The target is a bacterial O-acetyl-ADP-ribose deacetylase.

Target sequence: MLEACRRLGGCPTGEARLTEGYLLPARYVIHTVGPVWQGGDCGEPALLAACYRNSLALAARQGVASIAFPAISCGVYGYPLEAACALAVTTLRHWLSGCDHPLLEVRLVAFDALALRAYQRALEA

Starting antibody Fv, numbered sequentially along each chain: VH: QVHLVQSGAEVKEPGSSVTVSCKASGGTFRNSRFSWVRQAPGQGLEWMGGILLVLDIVTSAQRFQGRVTFTADESTTTVYMDLSSLRSDDTAVYYCARKELDIGELITIILAGPMESWGQGTLVTVSS VL: EIVMTQSPATLSLSSGERATLSCRASRSVNSYLAWYQQKPGQAPRLLIYDASKRATGFSARFAGSGSGTEFTLTISSLQSEDSAIYYCQQLPRPRSLTFGQGTKVEIK

Structure prediction before any mutation:
């Protein structure tokens, strides 16, 4: 996991890199670096959306059928949870409707009940 | 638990339009992918497209683009297929089918999957 | 895009025999393949999903196998109620779900 990431070199914010899953249950691991929240005026929303788009593009190029996302940037990086979940859902909606892709399943993994409710509200909007 | 009940048979003139409705019961309506499949007499199954409600994504098979529209009414838990500019080779039984999403402890959005529940079918006859 | 080809077109067997139905994809579909059973005058029923997992309500006499481009549905000890048309369907392209043309199974 971390070893494979080091062999790929660094990953700029908003970009994504793909490695094999090695000992993980997933077939592949996609590494993406989300923005650190600095108030919203430093391009953080665009960079977060790029994390989702670039990860989806890598998964589609690899021909995988399923992908799972954590709440990118919502932990130590401080991105406001409601806004991040809304952005994730909006980005998924736009990307998945705009091209032919091999994905059959997308999972949004909520680390707690607040994140789960934030995703649910975003899906209902 | 999940049931799909379709509107009744229709006889149509060439050049007209038809709307087939499919009322869903059971499960959570918005947590579903609905698909439409038709079958001409003596022929196989033909996927027409459908709607993924949770993301509001509508997909039409290329051969029907420009002629088919898929819509949903959440207040009546009903999905609709509208097919326009009817021709005699549109005579077929039209099926709706449903795949429910797994919304338990994880948010899992099923973009494609097997058609688990089927309506009874609606015969549309286009007179020549 | 992905063409699904089934063979044979018709399989006419005696009760109790083993039926073998083939489905070939023009490109790999990995294990994302479904089989449906359709009896005359009825809607299709999901029989097999993920190439080999049997849907609820079907006997263990039905078994699916294969991956990539070659898939097989086997009915061990054919019963009269198994007389139907069987369709395979590829699933890895959510914008283009295609069916095979069907294999009719008859009891002679």
């Amino acid at each position: 996991m971390l070893e494979a990431c080091r062999r790929l070199g660094g990953c700029p914010t908003g970009e994504a890199r793909l490695t094999e899953g090695y000992l993980l249950p997933a077939r592949y691991v996609i590494h993406t670096v989300g923005p650190v929240w600095q108030g919203g005026d430093c391009g953080e929303p665009a960079l977060l959306a790029a994390c989702y788009r670039n990860s989806l593009a890598l998964a589609a190029r690899q021909g995988v059928a399923s992908i799972a996302f954590p709440a990118i940037s919502c932990g130590v990086y401080g991105y406001p949870l409601e806004a991040a979940c809304a952005l994730a859902v909006t980005t998924l909606r736009h990307w998945l409707s705009g091209c032919d892709h091999p994905l059959l399943e997308v999972r949004l993994v909520a680390f707690d009940a607040l994140a789960l409710r934030a995703y649910q509200r975003a899906l209902e909007a | 638990q999940v049931h799909l009940v379709q509107s009744g048979a229709e006889v149509k003139e060439p050049g007209s339009s038809v709307t087939v409705s499919c009322k869903a019961s059971g499960g959570t309506f918005r947590n579903s992918r609905f698909s439409w499949v038709r079958q001409a007499p003596g022929q196989g199954l033909e996927w027409m497209g459908g709607i993924l409600l949770v993301l509001d994504i509508v997909t039409s098979a290329q051969r029907f683009q420009g002629r088919v529209t898929f819509t949903a009414d959440e207040s009546t838990t009903t999905v609709y297929m509208d097919l326009s500019s009817l021709r005699s080779d549109d005579t077929a039984v039209y099926y709706c089918a449903r795949k429910e999403l797994d919304i338990g402890e994880l948010i899992t959005i099923i973009l494609a999957g097997p058609m688990e529940s089927w309506g009874q079918g609606t015969l549309v006859t286009v007179s020549s | 895009e992905i063409v699904m080809t089934q063979s044979p077109a018709t399989l006419s067997l005696s009760s109790g025999e083993r039926a073998t139905l083939s489905c070939r994809a023009s490109r790999s579909v990995n294990s994302y393949l479904a089989w449906y059973q359709q009896k005359p005058g009825q809607a299709p029923r999901l029989l097999i999903y993920d190439a080999s997992k049997r849907a609820t309500g079907f006997s263990a006499r039905f078994a699916g196998s294969g991956s990539g481009t070659e898939f097989t549905l086997t009915i061990s000890s054919l019963q009269s109620e198994d007389s139907a048309i069987y369709y395979c369907q590829q699933l890895p392209r959510p914008r283009s779900l295609t069916f095979g043309q069907g294999t009719k199974v008859e009891i002679k």

Every structure and outcome here is a computer model's prediction, and none comes from a laboratory measurement.

The first variant, VL Pro92Ile, ranks about level with the starting design. The proline, in CDR-L3, only grazes target His101, Pro102 and Leu104, and isoleucine stays just as marginal beside the latter two. Elsewhere, VH Val54 and Leu55 gain contacts with target Arg93, while VL Pro94 loses its packing against target His101. These shifts bring no net benefit, and the starting design is kept.

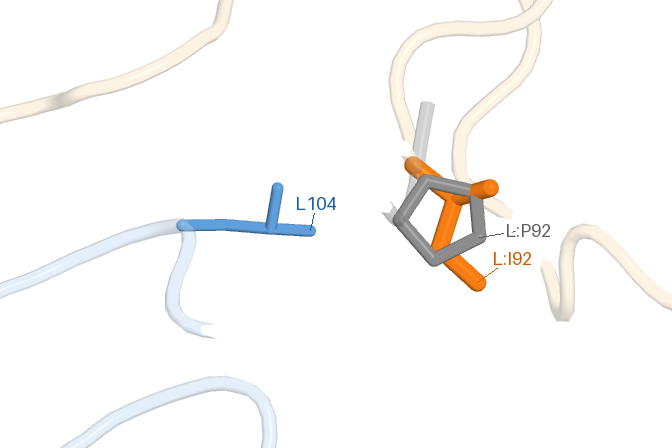
VL Pro92Ile beside target Leu104, with the old side chain in gray, the new one in orange and the target in blue. Here and below, any dashes link polar atoms that lie close in one sampled model; the text goes by what most predictions agree on, which may be fewer bonds.

VL Pro92Val also leaves the ranking essentially unchanged. Valine brushes target Pro102 and Leu104, and the surrounding contacts shift much as they do with isoleucine, except that VH Leu55 gives up its backbone hydrogen bond to target Arg93. The position seems too peripheral for the choice among these nonpolar residues to matter, and the proline stays.

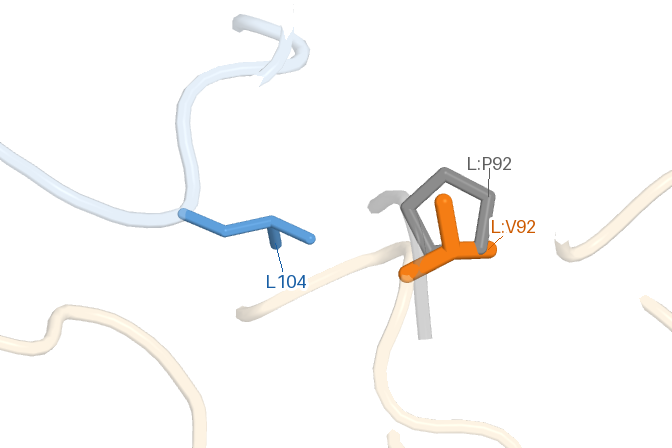
VL Pro92Val beside target Leu104.

VH Leu106Glu is superior by the score. The leucine, in CDR-H3, has no steady contact with the target, whereas glutamate lies against target Arg107 and forms a salt bridge with it. The gain probably comes from replacing an idle hydrophobic side chain with one that complements a nearby positive charge. This variant becomes the best design so far.

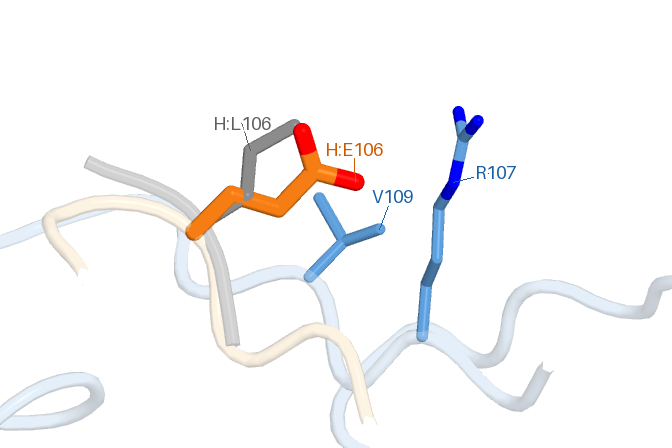
VH Leu106Glu with target Arg107 and Val109.

VH Leu55Ile + VL Arg93Lys ranks lower than the best design so far. In CDR-H2, isoleucine keeps the backbone hydrogen bond to target Arg93 and adds packing against that residue and Leu92. In CDR-L3, the arginine lightly touches target Asp100, His101 and Pro102, while lysine reaches only Asp100. VL Arg95 also gains a hydrogen bond to the backbone of target Cys99. The contacts do not readily explain the decline, which cannot be assigned to either mutation, and both are dropped.

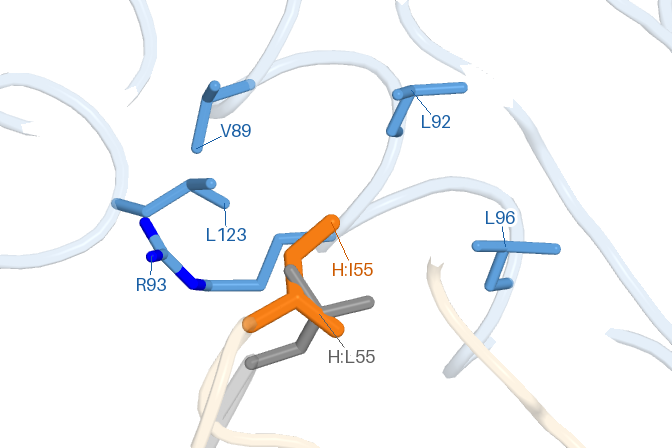
VH Leu55Ile with target Val89, Leu92, Arg93, Leu96 and Leu123.

With VL Tyr32Leu, the design is inferior by the score. The CDR-L1 tyrosine rests against both Ala65 and Leu104 of the target, but leucine retains only the Leu104 contact. A broad aromatic ring appears to span this small nonpolar patch better than a shorter aliphatic side chain does, so tyrosine remains.

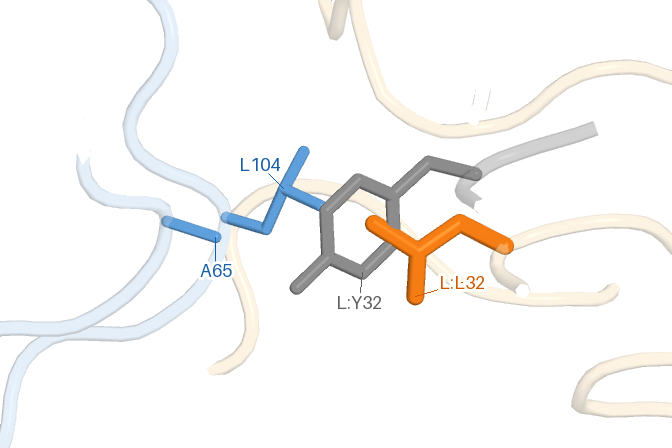
VL Tyr32Leu with target Ala65 and Leu104.

VH Thr108Ile scores about the same as the best design so far. Both side chains are beta-branched, which suits an extended backbone, and both pack against Glu105 and Arg107 on a strand of the target. VH Ala112 gains a backbone-to-backbone hydrogen bond with target Leu104, without any effect on the ranking. The threonine hydroxyl seems dispensable, but the mutation is not adopted here.

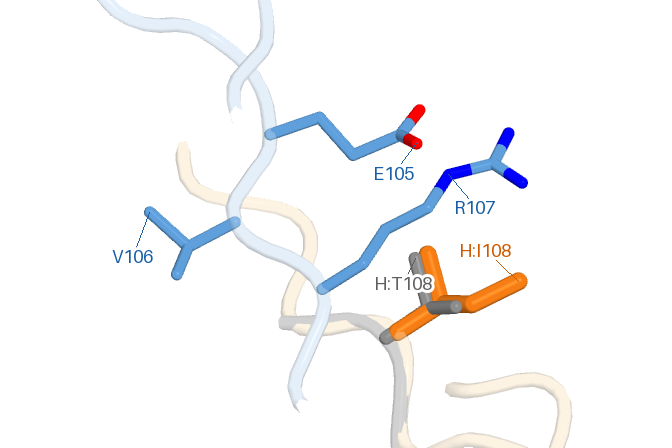
VH Thr108Ile with target Glu105, Val106 and Arg107.

The ranking hardly moves for VH Asp102Pro. Neither residue makes a steady contact with the target from this part of CDR-H3. The loop apparently tolerates both the loss of a charge and a more restricted backbone, with nothing to show for either. Aspartate is retained.

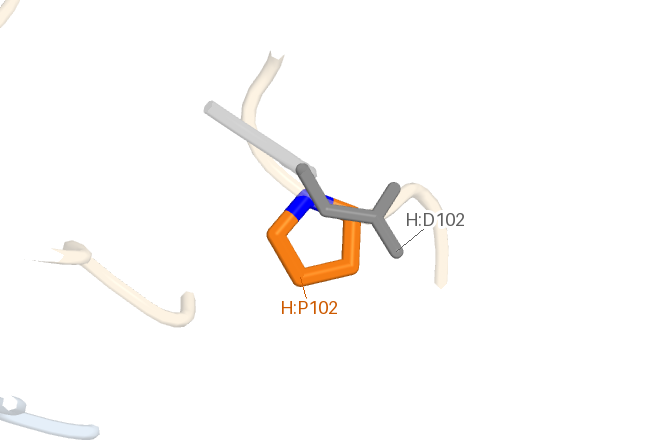
VH Asp102Pro, with no target residue close enough to be drawn.

VH Ile110Thr ranks higher. In the best design so far, this CDR-H3 isoleucine only skims target Leu104 and Glu105, and threonine skims Leu104 alone, so no new contact accounts for the improvement. One possibility is that a small polar side chain suits a largely unburied position while preserving the beta branching. Thr110 is carried forward alongside Glu106.

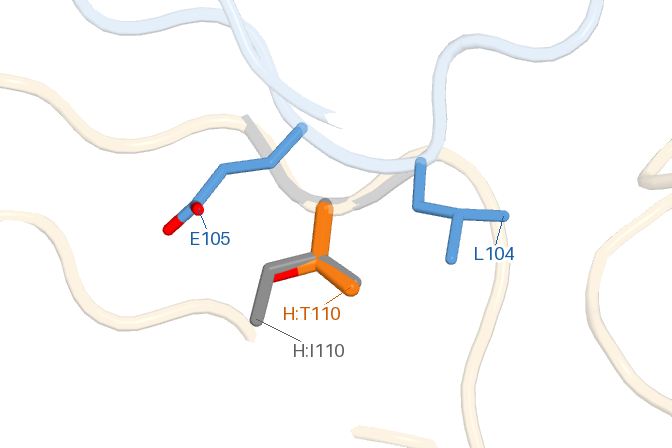
VH Ile110Thr with target Leu104 and Glu105.

VH Ile57Gln proves inferior by the score. The CDR-H2 isoleucine packs against Leu96 and Ser97 on a target helix. Glutamine keeps the Leu96 contact and hydrogen bonds to that residue's backbone, but loses Ser97; separately, VL Arg93 gains packing against target Pro102. A compact hydrophobic side chain seems to be worth more here than a hydrogen bond from a flexible polar one, and isoleucine stays.

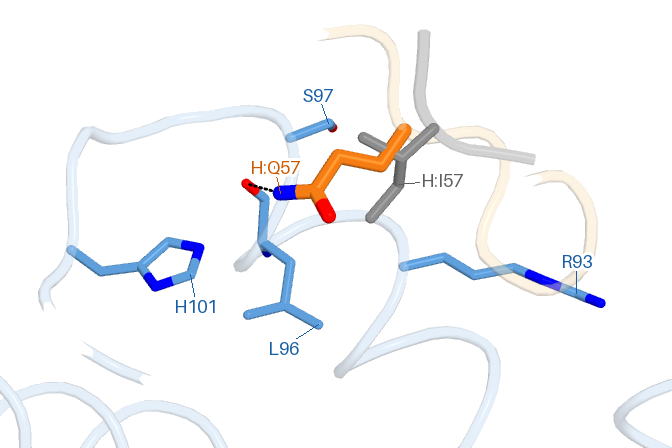
VH Ile57Gln with target Arg93, Leu96, Ser97 and His101.

VH Glu105Leu + VH Leu111Asn ranks far lower. Before the change, VH Glu105 makes only glancing contact with target Ala110 and Leu116. VH Leu111 is much more involved, nestling among target Leu96, Leu103 and Leu104 and pairing its backbone with that of Leu104. Afterward, the model cannot place the antibody on the target with confidence. Putting a polar amide into that leucine cluster is the likelier cause, although neither mutation is tested alone. Both are discarded.

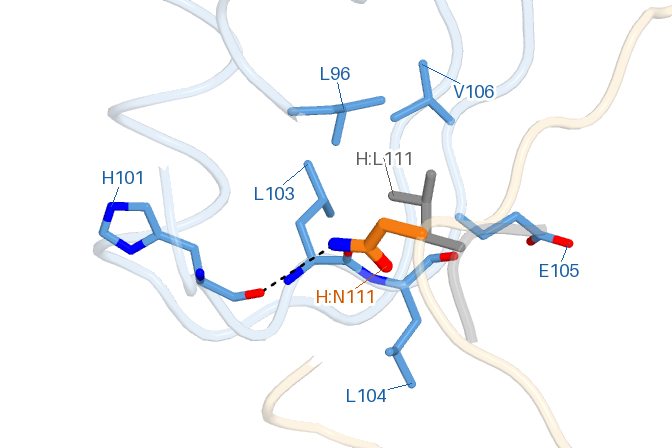
VH Leu111Asn with target Leu96, His101, Leu103, Leu104, Glu105 and Val106.

For VH Thr108Asp + VL Arg95Leu, the result is a lower rank. Aspartate packs against the same target residues as threonine and forms a salt bridge with Arg107, but it also brings a negative charge close to target Glu105. In CDR-L3, leucine trades the arginine's hydrogen bond to the backbone of target Ser97 for packing against Asp100. VH Ile107 gains a contact with target Leu108. Charge repulsion, the lost hydrogen bond or both could be responsible, and neither mutation is kept.

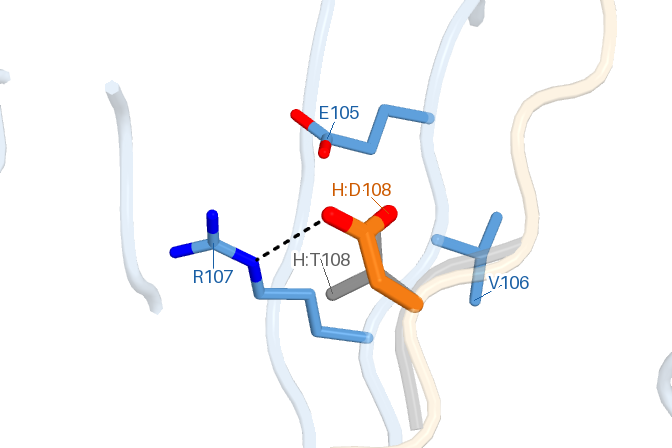
VH Thr108Asp with target Glu105, Val106 and Arg107.

VH Val54Ile is neither superior nor inferior by the score. Like valine, isoleucine packs against target Leu123 and uses its backbone to hydrogen bond with target Arg93. This CDR-H2 position evidently has room for an extra carbon, but the larger side chain finds no new partner. Valine remains.

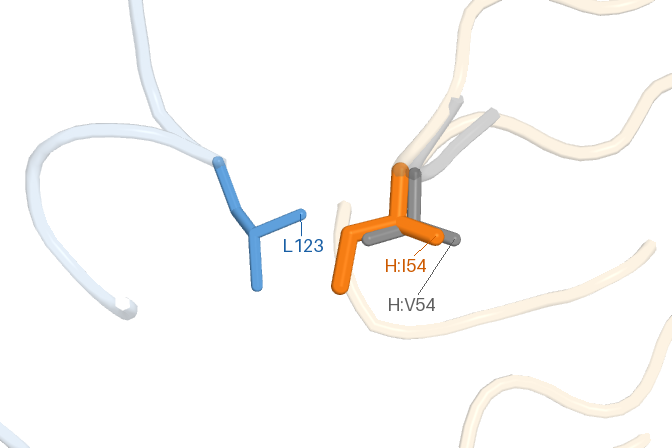
VH Val54Ile beside target Leu123.

VH Leu55Arg is far inferior by the score. In the best design so far, the leucine packs against target Arg93; with arginine in its place, there is no reliable model of the complex. The mutation plausibly sets one positive charge against another, in a spot bordered by target leucines where a nonpolar side chain fits more easily. Leucine is kept.

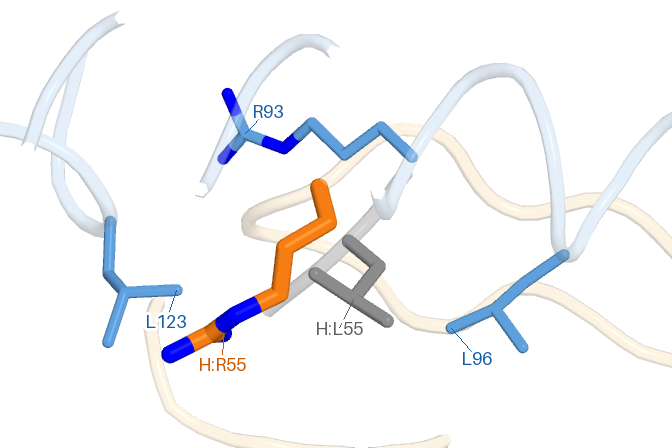
VH Leu55Arg with target Arg93, Leu96 and Leu123.

VH Leu101Asp + VH Thr108Ile ranks higher and becomes the best design so far. Position 101, in CDR-H3, has no steady target contact with either side chain, and Ile108 packs against target Glu105 and Arg107 just as threonine does. The differences appear elsewhere in the loop: VH Gly104 gains a backbone hydrogen bond to target Gln120, VH Ile107 packs against target Leu108, and VH Leu111 reaches target Val106. Meanwhile, the salt bridge between VH Glu106 and target Arg107 is lost.

The loop may be settling more snugly against the target. Since Thr108Ile alone is neutral on an earlier design, Asp101 may contribute, but it is never tested separately and the credit belongs to the pair.

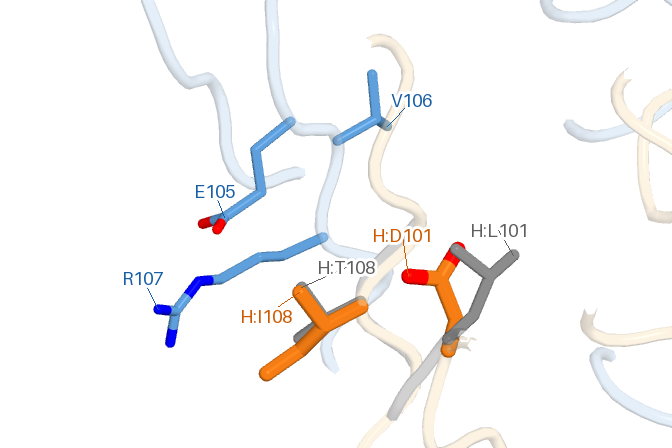
VH Leu101Asp + VH Thr108Ile with target Glu105, Val106 and Arg107.

VL Arg95Ser ranks about even with the best design so far. The arginine here hydrogen bonds to the backbone of target Leu96, Ser97 and Cys99 and packs against Asp100, whereas serine merely grazes Asp100. Those bonds seem to add little, perhaps because exposed polar groups are served almost as well by water. This makes Asp108 the stronger suspect in VH Thr108Asp + VL Arg95Leu, though both the replacement and the background differ. Arginine stays.

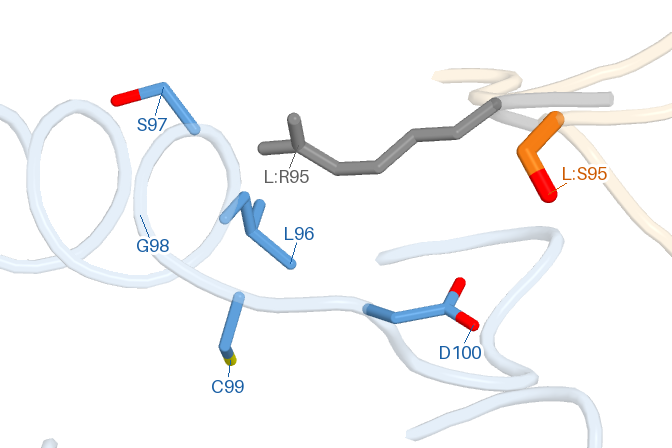
VL Arg95Ser with target Leu96, Ser97, Gly98, Cys99 and Asp100.

With VL Leu91Ile, the design is superior by the score. The CDR-L3 leucine only just reaches target Leu104, while isoleucine packs against it. Nearby, VL Arg93 gains a salt bridge with target Asp100 and packs against His101 and Pro102. Moving the branch point of the side chain appears to improve the hydrophobic fit and may help seat CDR-L3 against this target loop. The mutation is carried forward.

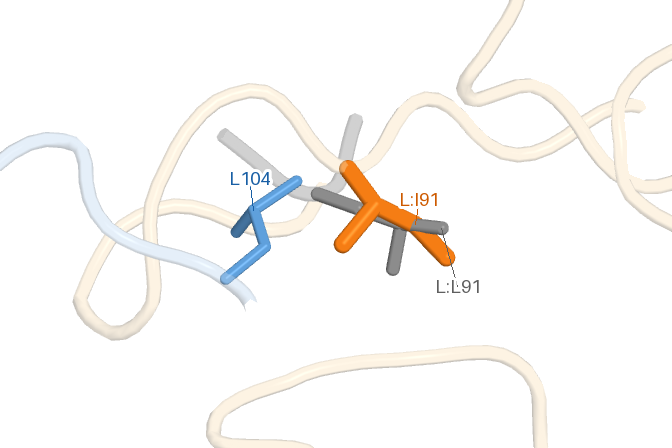
VL Leu91Ile beside target Leu104.

VH Val58Pro + VL Pro92Val ranks lower. VH position 58 has no steady target contact before or after, and VL position 92 remains on the fringe of target Pro102 and Leu104. However, target Arg93 loses both its hydrogen bond with the backbone of VH Val54 and its salt bridge with VH Asp56, and VH Leu111 no longer packs against target Val106. Because Pro92Val alone is neutral on the starting design, distortion of CDR-H2 by the new proline is a reasonable but unproven explanation. Neither mutation is kept.

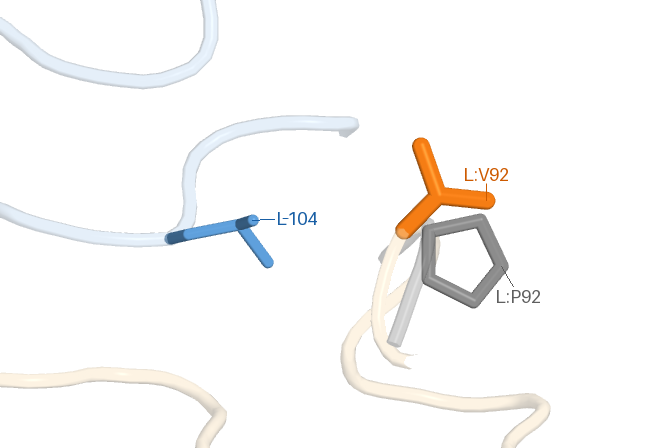
VL Pro92Val beside target Leu104.

The best design overall carries VH Leu101Asp + Leu106Glu + Thr108Ile + Ile110Thr together with VL Leu91Ile. It ranks far higher than the starting design, and its interface is predicted with confidence.

Final sequence: VH: QVHLVQSGAEVKEPGSSVTVSCKASGGTFRNSRFSWVRQAPGQGLEWMGGILLVLDIVTSAQRFQGRVTFTADESTTTVYMDLSSLRSDDTAVYYCARKEDDIGEEIIITLAGPMESWGQGTLVTVSS VL: EIVMTQSPATLSLSSGERATLSCRASRSVNSYLAWYQQKPGQAPRLLIYDASKRATGFSARFAGSGSGTEFTLTISSLQSEDSAIYYCQQIPRPRSLTFGQGTKVEIK

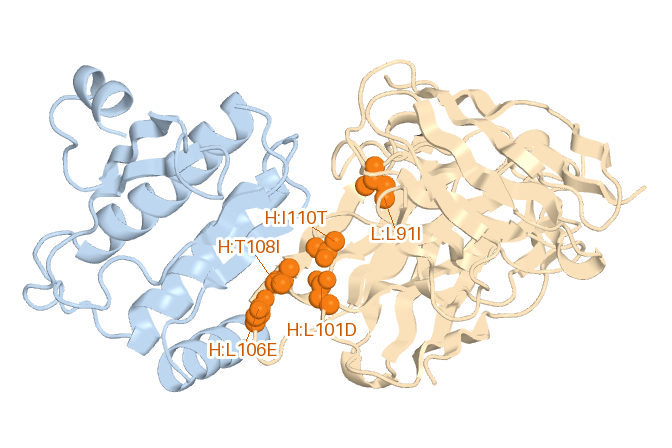
The whole final complex, with the target in pale blue, the antibody in pale orange and the side chains that differ from the start as orange spheres.

Against this target, the predictions favor a CDR-H3 that runs along an exposed strand and anchors itself with hydrophobic side chains. VH Ile107, Ile109 and Leu111 pair their backbones with target Leu108, Val106 and Leu104, respectively. Ile107 also packs against target Leu108, Leu116, Tyr119 and Leu123, while Leu111 sits among target Leu96, Leu103, Leu104 and Val106. Between them, VH position 108 accepts an uncharged, beta-branched residue. Polar or acidic residues suit the less buried VH positions 106 and 110, and possibly 101, although the Glu106 salt bridge does not persist in the final model.

On one flank, the models favor nonpolar residues at VH positions 54, 55 and 57, facing target Leu123, Arg93 and Leu96, with VH Asp56 supplying a countercharge to Arg93. On the other, they favor tyrosine at VL position 32 and isoleucine at VL position 91 around target Leu104, with VL Arg93 and Pro94 lying against the adjoining target loop. VL positions 92 and 95 and VH position 102 each tolerate the single mutations tried.

The clearest changes to avoid are a positive charge at VH position 55, glutamine at VH position 57 and leucine in place of VL Tyr32. Evidence from paired mutations also argues, less firmly, against a polar residue at VH position 111, an acid at VH position 108 and proline at VH position 58. Overall, the predictions reward well-fitted hydrophobic packing around the paired backbones more consistently than additional side-chain hydrogen bonds.